# Substitutions in a nanobody directed at the Stonin-1 SHD domain

The target was the SHD domain of mouse Stonin-1.

Target sequence: GWSFMLRIPEKKNMMSSRQWGPIFLKVLPGGILQMYYEKGLEKPFKEFQLDPHCRLSEPKLENFSMAGKIHTVKVEHVSYSEKRKYHAKTEVVHEPEVEQMLKLGSTEHRDFLEFLTTVEEELIKLPATAKPKN

Starting nanobody, numbered sequentially along the chain: EVQLVESGGGLVQPGGSLTLSCAASGSLSWFLLMAWYRQAPGKKRELVAEIFWWGDAYYMDSVKGRFTISRDNAKNSVYLQMNSLRAEDTAVYYCAADVGIDFGTSKYHWGQGTLVTVSS

Here is the predicted structure of the unmutated complex.
Amino acid sequence: GWSFMLRIPEKKNMMSSRQWGPIFLKVLPGGILQMYYEKGLEKPFKEFQLDPHCRLSEPKLENFSMAGKIHTVKVEHVSYSEKRKYHAKTEVVHEPEVEQMLKLGSTEHRDFLEFLTTVEEELIKLPATAKPKN
Amino acid sequence: EVQLVESGGGLVQPGGSLTLSCAASGSLSWFLLMAWYRQAPGKKRELVAEIFWWGDAYYMDSVKGRFTISRDNAKNSVYLQMNSLRAEDTAVYYCAADVGIDFGTSKYHWGQGTLVTVSS
């Protein structure tokens, strides 16, 4: 597991300008991401199950006004919706829709790379491709 | 479904103290941000204090130094210790919790409110 940071969603009424908060992050066999309020707790506050339609975004090194430089990555879910497009003849085209599920970060480059590698290895092991989520 | 239940409201004299409690329950009981709001008669609901999961707390200016917010993550509970109470603190106090799974937007869950009356 790793000390990581979770992106705090933008909120209309929040007093704080905080952009990131600390978590303890584990990746379990079968592609289960567990997030803990801190290291050493018995239960995570959230589990996220990767499926074959999940991917990692391109990693970035971003500079935040309050938190400084953070290595960041998003866990994204790709789904397809049915849309009609006209190109030669009328036909139905499936276009990808990308949804951000989580945004995670670390100030420790080594820990960040270990996390990325571990998740990518688990993504490869997931069951054979299922239909895209509608 | 998340349910929030406030308690601890009542009548108190100026300069007195009161502790509000809020217990959260439900099948998905994880909370990034817990907060207290208040609404006086004829006024808009206002954010009084908020506390993040790691313990950092923030307060509106008029209550700084008098009110203390705290949370117990094991019990999914948040508390508001109110000291040096003033007449202008009279309001219905609401517990709120942000249970966000989707990090583009968040949804507050609200309690029913508990009345605090500060009167001589």
């Amino acid at each position: 597991g790793w000390s990581f940071m979770l992106r705090i969603p933008e909120k209309k009424n929040m007093m704080s300008s905080r952009q990131w908060g600390p978590i303890f992050l584990k990746v379990l066999p079968g592609g289960i991401l567990q997030m803990y309020y801190e290291k050493g707790l018995e239960k995570p506050f959230k589990e996220f199950q990767l499926d074959p339609h999940c991917r990692l975004s391109e990693p970035k090194l971003e500079n935040f006004s309050m938190a400084g430089k953070i290595h960041t990555v998003k866990v994204e879910h790709v789904s397809y919706s049915e849309k009609r497009k006209y190109h030669a003849k009328t036909e139905v085209v499936h276009e990808p829709e990308v949804e951000q599920m989580l945004k995670l970060g670390s100030t420790e480059h080594r820990d960040f790379l270990e996390f990325l590698t571990t998740v990518e290895e688990e993504l490869i092991k997931l069951p054979a491709t299922a239909k895209p989520k509608n | 479904e998340v349910q929030l239940v406030e308690s601890g409201g009542g009548l108190v004299q100026p300069g007195g103290s009161l502790t509000l409690s809020c217990a959260a329950s439900g099948s998905l009981s994880w909370f990034l941000l817990m907060a207290w709001y208040r609404q006086a008669p004829g006024k808009k609901r206002e954010l009084v204090a908020e506390i993040f999961w790691w313990g950092d707390a923030y307060y509106m200016d008029s209550v700084k130094g008098r009110f203390t917010i705290s949370r117990d993550n094991a019990k999914n509970s948040v508390y508001l210790q109110m000291n040096s109470l003033r007449a202008e603190d009279t309001a219905v106090y609401y517990c709120a919790a942000d249970v966000g799974i989707d990090f583009g937007t968040s949804k507050y869950h609200w309690g029913q409110g508990t009345l605090v009356t500060v009167s001589s």

All structures and binding outcomes were predicted computationally, and none was measured.

## Round 1: W54F/Y58N

In the binder's CDR2, W54 lay against target I8, R18, G21 and P22, while Y58 touched target M15 and S16 and hydrogen-bonded to R18. Built from the starting design, the W54F/Y58N variant was predicted to bind about as well, so the parent was unchanged. F54 kept the same partners, suggesting that a single ring could cover this patch, and N58 retained only target M15.

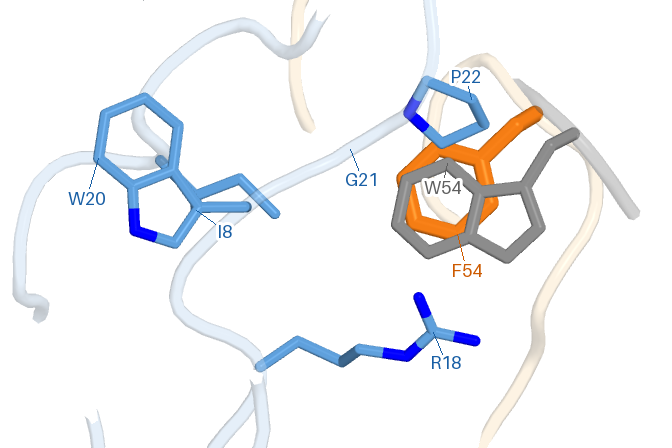
W54F beside target I8, R18, W20, G21 and P22, with the old side chain gray, the new one orange and target residues blue. In every panel, a dashed line is a polar contact in that particular model; some don't hold up in repeat predictions, and the text doesn't count them.

## Round 2: W30R/F31I

In CDR1, W30 rested on target F45 and K46, and the F31 backbone hydrogen-bonded to target Y37. Benchmarked against the parent, W30R/F31I ranked lower for predicted binding and was set aside. The variant could not be placed reliably on the target. Replacing an aromatic ring with a positive charge near target K46 may have been unfavorable, but neither swap was tested alone.

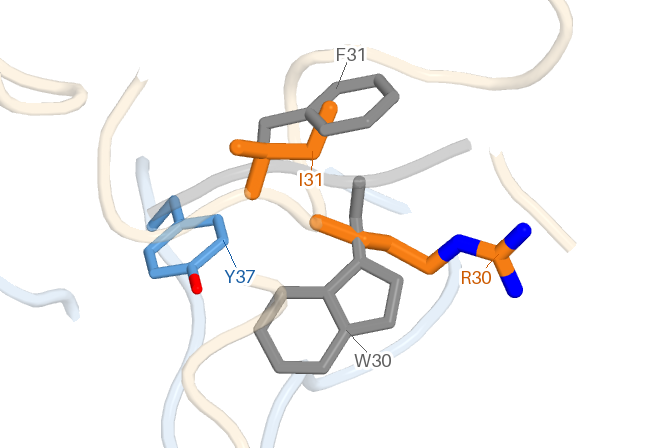
W30R/F31I near target Y37, with the parent overlaid on the variant's pose.

## Round 3: E50H/D98Y

Binder E50, in CDR2, touched target M15 and hydrogen-bonded to the backbone of M15 and S16. In CDR3, D98 formed a salt bridge with target K11. When E50H/D98Y was tried, modelled binding dropped sharply, and the parent was kept. No dependable pose emerged. Losing two polar anchors on one target loop was a plausible cause, although their separate contributions were unresolved.

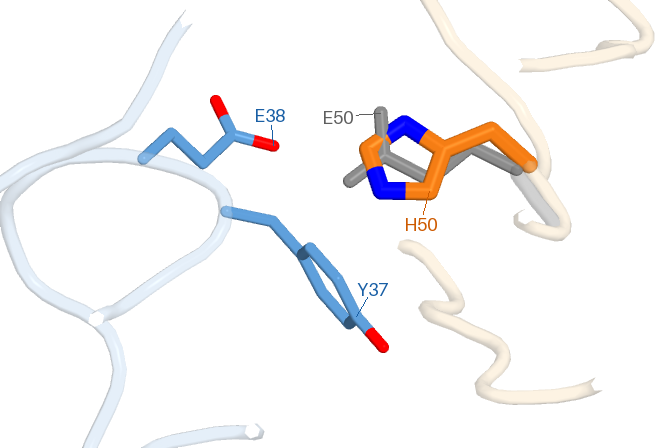
E50H with target Y37 and E38, with the parent superimposed on the variant's pose.

## Round 4: Y58T

Binder Y58 contacted target M15, S16 and R18. The Y58T swap strengthened predicted binding, and this variant became the parent. T58 touched only target M15, while binder L32 gained a contact with target F45. The tyrosine's hydrogen bond to R18 thus appeared dispensable. Smaller size alone might not explain the gain, since asparagine had brought none when paired with W54F.

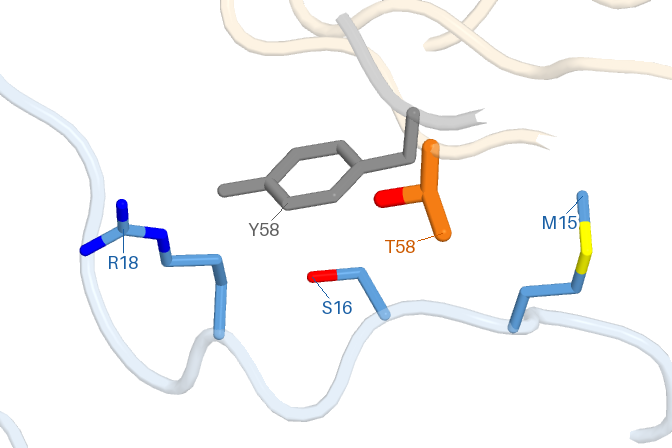
Y58T beside target M15, S16 and R18.

## Round 5: E50L/Y59L

Binder E50 lay against target M14 and M15 and bonded to the backbone of M15 and S16, whereas Y59, also in CDR2, only grazed M15. The E50L/Y59L variant was predicted to be a much weaker binder than the parent and was discarded. Its position on the target was uncertain. Leucine's side chain cannot make the glutamate's hydrogen bonds, which may have mattered in this parent, but Y59L could also have contributed.

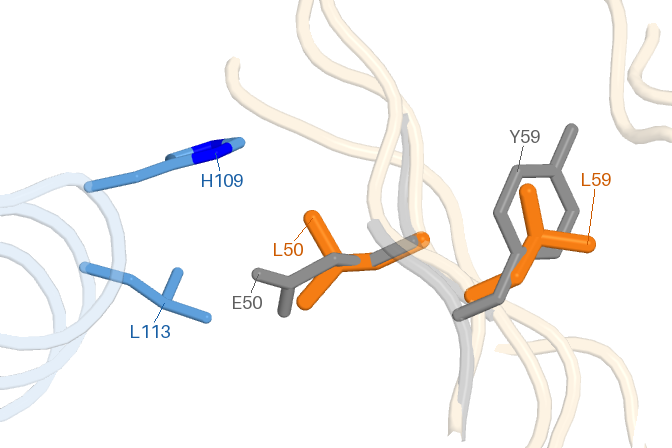
E50L/Y59L with target H109 and L113, with the parent overlaid on the variant's pose.

## Round 6: W53Y/I101F

In CDR2, W53 sat among target L6, I8, G21, P22, I23 and Y37 and hydrogen-bonded to the P22 backbone. In CDR3, I101 touched target L6. Compared with the parent, W53Y/I101F ranked lower for computed binding and was not retained. Y53 kept only target Y37 and bonded to E38, while F101 reached target L6, I8, P9, Y37 and F45. The broader CDR3 contact apparently did not make up for the missing indole.

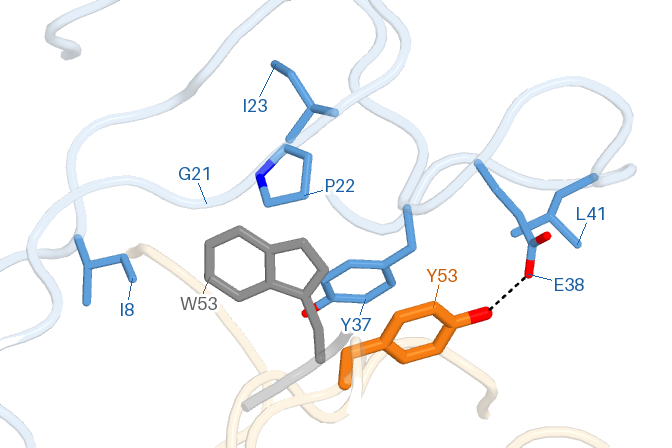
W53Y among target I8, G21, P22, I23, Y37, E38 and L41.

## Round 7: I101N

Binder I101 made a hydrophobic contact with target L6. With I101N, binding fell in the model, and the parent stood. N101 found no consistent partner, and the salt bridge from binder D98 to target K11 disappeared, although binder D102 gained one with target K46. A neutral amide probably gave up the nonpolar contact without supplying an interaction of its own.

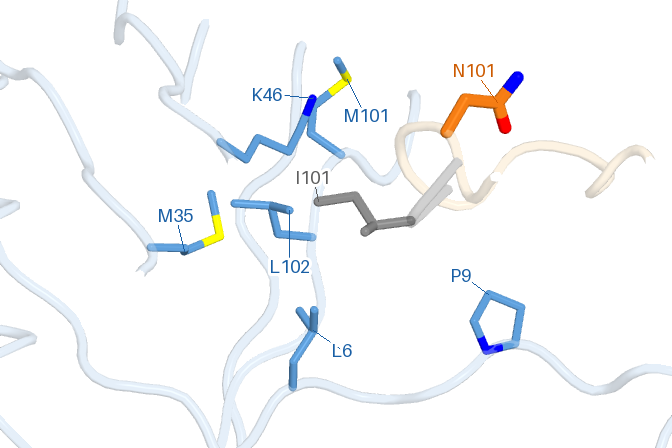
I101N with target L6, P9, M35, K46, M101 and L102.

## Round 8: W53Y

Binder W53, which spanned the target surface around I8, P22, I23 and Y37, was next replaced alone. W53Y weakened predicted binding and was not carried forward. The pose shifted, and Y53 touched only target Y37 and E38, hydrogen-bonding to the latter. Tyrosine seemed unable to reproduce either the indole's broad nonpolar coverage or its bond to the target P22 backbone.

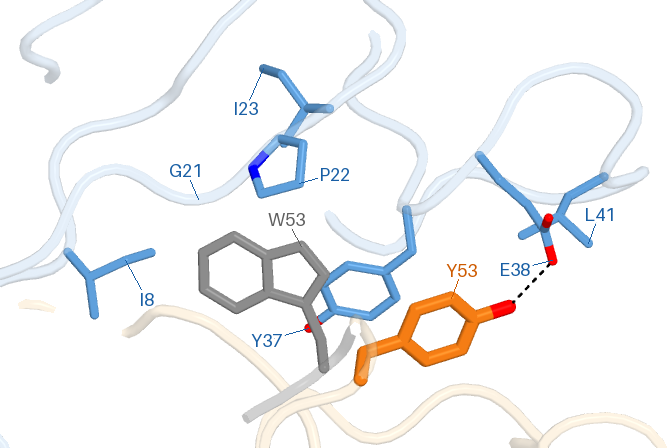
W53Y with target I8, G21, P22, I23, Y37, E38 and L41.

## Round 9: I101F

The other swap from round 6 replaced binder I101, which touched target L6. The I101F variant was predicted to be neither appreciably stronger nor weaker, leaving the parent in place. F101 contacted target L6, F45 and K46, but binder F31 lost its bond to target Y37, and binder L32 left F45. These changes may have cancelled out, and the result pointed to W53Y as the liability in round 6.

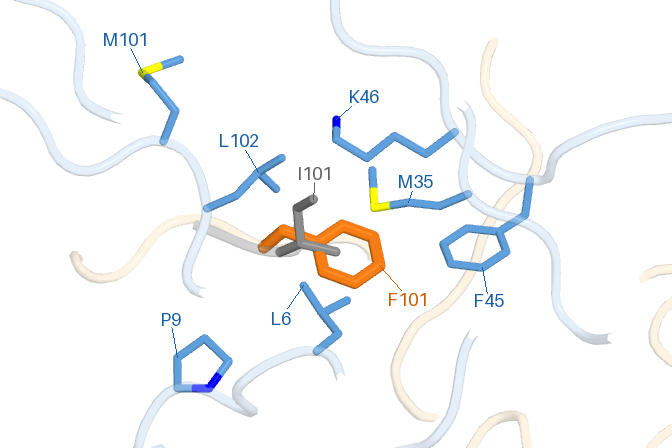
I101F with target residues including L6, P9, F45 and K46.

## Round 10: F52L/I101D

In CDR2, F52 lay against target I8, M14, S16 and R18, while binder I101 touched target L6. Benchmarked against the parent, F52L/I101D ranked far higher for predicted binding and replaced it. L52 only brushed target M14 and R18, and D101 scarcely reached target K46.

The binder had repositioned, however. In CDR1, L28 now met target P44, and the S29 backbone hydrogen-bonded to target Y37 and the F45 backbone. Meanwhile, binder E50 lost its bond to target S16. The new CDR1 contacts probably underlay the gain, which could not be assigned to either swap alone.

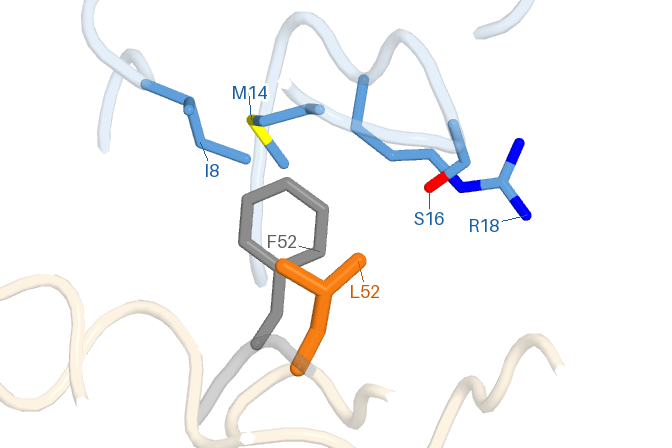
F52L beside target I8, M14, S16 and R18.

## Round 11: L32G

In CDR1, L32 rested on target P9 and M14. When L32G was tried, modelled binding fell steeply, and the swap was rejected. The G32 backbone bonded to target Y37, but the pose moved, and the recently gained contacts of binder L28 and S29 were lost. Glycine, being flexible and lacking a side chain, likely removed a support that held CDR1 in place.

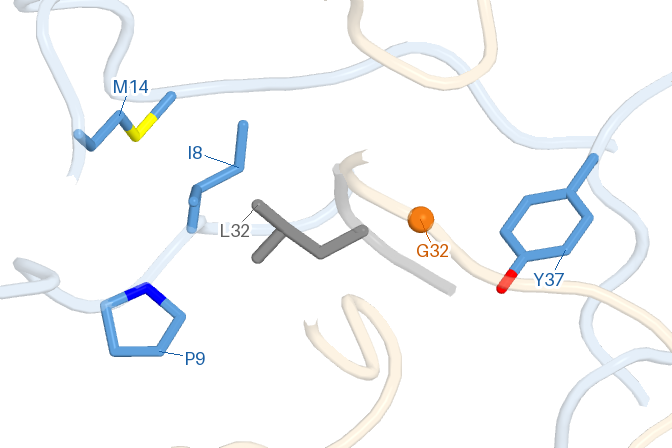
L32G beside target I8, P9, M14 and Y37.

## Round 12: G104W

In CDR3, G104 made only marginal contact with target P9. G104W weakened predicted binding, so glycine was kept. W104 touched target P9, Q100 and K103 and bonded to the Q100 backbone. The binder shifted, however, separating its L28 from target P44 and breaking its S29 bond to target F45. Accommodating the large ring apparently cost more at CDR1 than it returned locally.

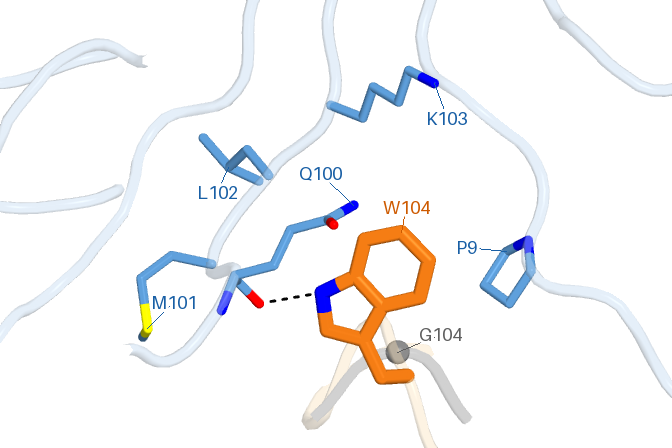
G104W beside target P9, Q100, M101, L102 and K103.

## Round 13: D101V

Binder D101 lay just within reach of target K46. The D101V variant was predicted to bind more weakly than the parent and was dropped. The V101 backbone bonded to K46, but binder L28 and S29 again lost target P44 and F45, and framework N73 lost its hydrogen bond to target E38. Aspartate may have favored the parent's pose through attraction to the lysine, despite little direct contact.

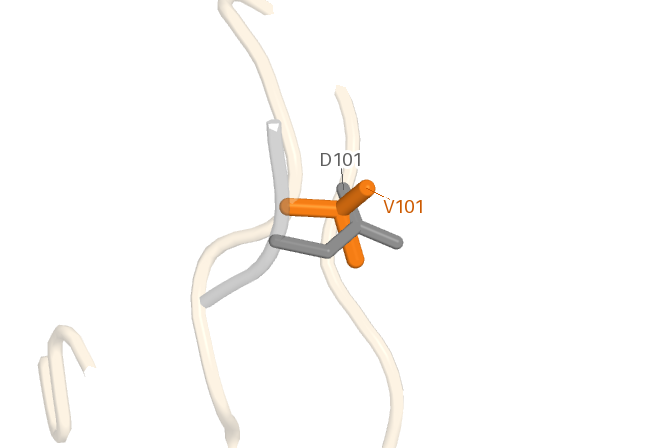
D101V in the binder, with no target residue near enough to be drawn.

## Round 14: L32I

Binder L32 contacted target P9 and M14. Against the parent, L32I ranked higher for computed binding and was carried forward. I32 touched only P9, so the contacts did not explain the improvement. A β-branched side chain may have steadied CDR1, which would be consistent with the opposite effect of glycine.

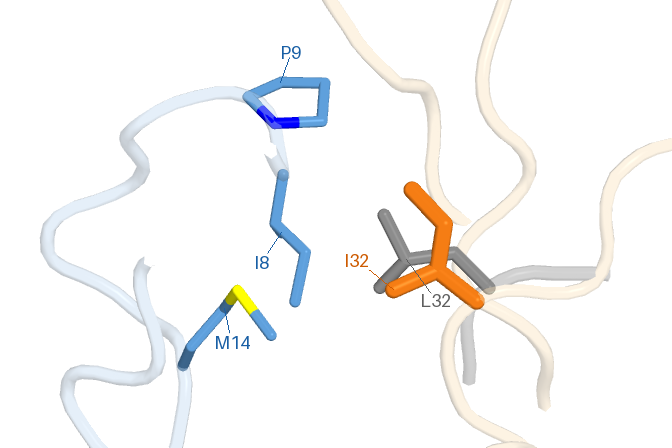
L32I beside target I8, P9 and M14.

## Round 15: E50F

In this parent, binder E50 rested on target M15 without its earlier hydrogen bonds. With E50F, modelled binding slipped slightly, and the parent was retained. F50 only skimmed target M14 and S16, binder I32 and L33 picked up target M15, and binder D102 lost its salt bridge with target K46. The penalty was perhaps milder than in rounds 3 and 5 because E50 had no bonds left to lose, although both of those rounds included a second swap.

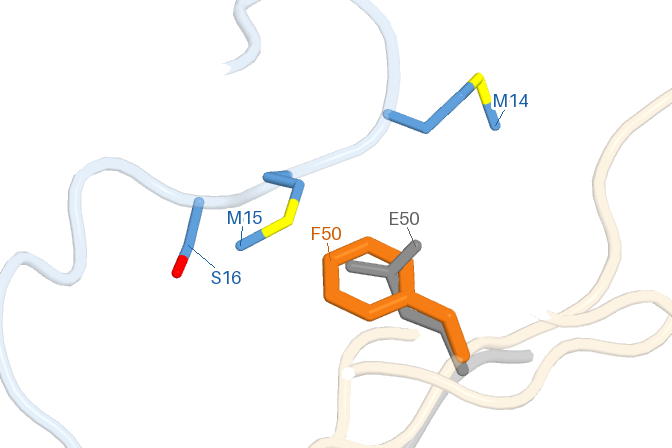
E50F beside target M14, M15 and S16.

## The final design and what the predictions favored

The best design came from round 14 and carried L32I/F52L/Y58T/I101D. It was predicted to bind far better than the starting design, and its interface was modelled with confidence.

Final sequence: EVQLVESGGGLVQPGGSLTLSCAASGSLSWFILMAWYRQAPGKKRELVAEILWWGDATYMDSVKGRFTISRDNAKNSVYLQMNSLRAEDTAVYYCAADVGDDFGTSKYHWGQGTLVTVSS

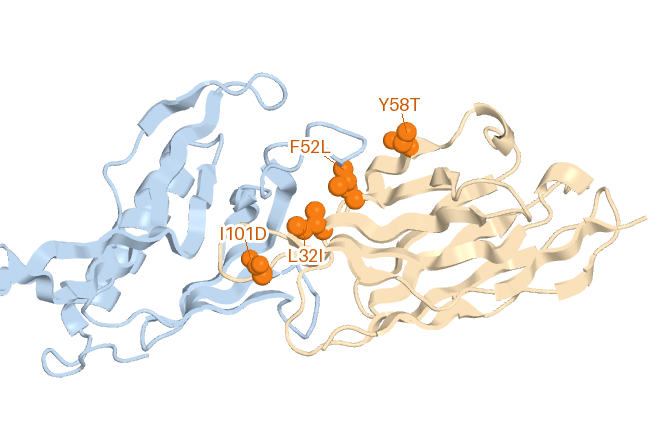
The final complex, with the target pale blue, the binder pale orange and side chains that differ from the start as orange spheres.

The predictions favored a binder with aromatic CDR2 residues over target I8 and the G21–I23 strand. Position 53 preferred tryptophan, which also bonded to the target P22 backbone, whereas position 54 tolerated phenylalanine in a paired swap. In CDR1, the favored pose placed L28 on target P44, W30 on target L6, P9 and F45, and the S29 and F31 backbones against target Y37, with S29 also bonding to F45. Binder position 32 did best with isoleucine against target P9.

Acidic binder residues complemented the target's basic ones, with D56, D98 and D102 paired to target R18, K11 and K46, respectively. The models also favored keeping binder E50 against target M15, with threonine at 58 and the combination of leucine at 52 and aspartate at 101.

The predictions argued against tyrosine at binder position 53, glycine at 32, tryptophan at 104, asparagine or valine at 101, and the paired swaps that removed W30 or E50. Once CDR1 lay along target P44 and F45, every variant that undid both contacts ranked lower, even when it added others.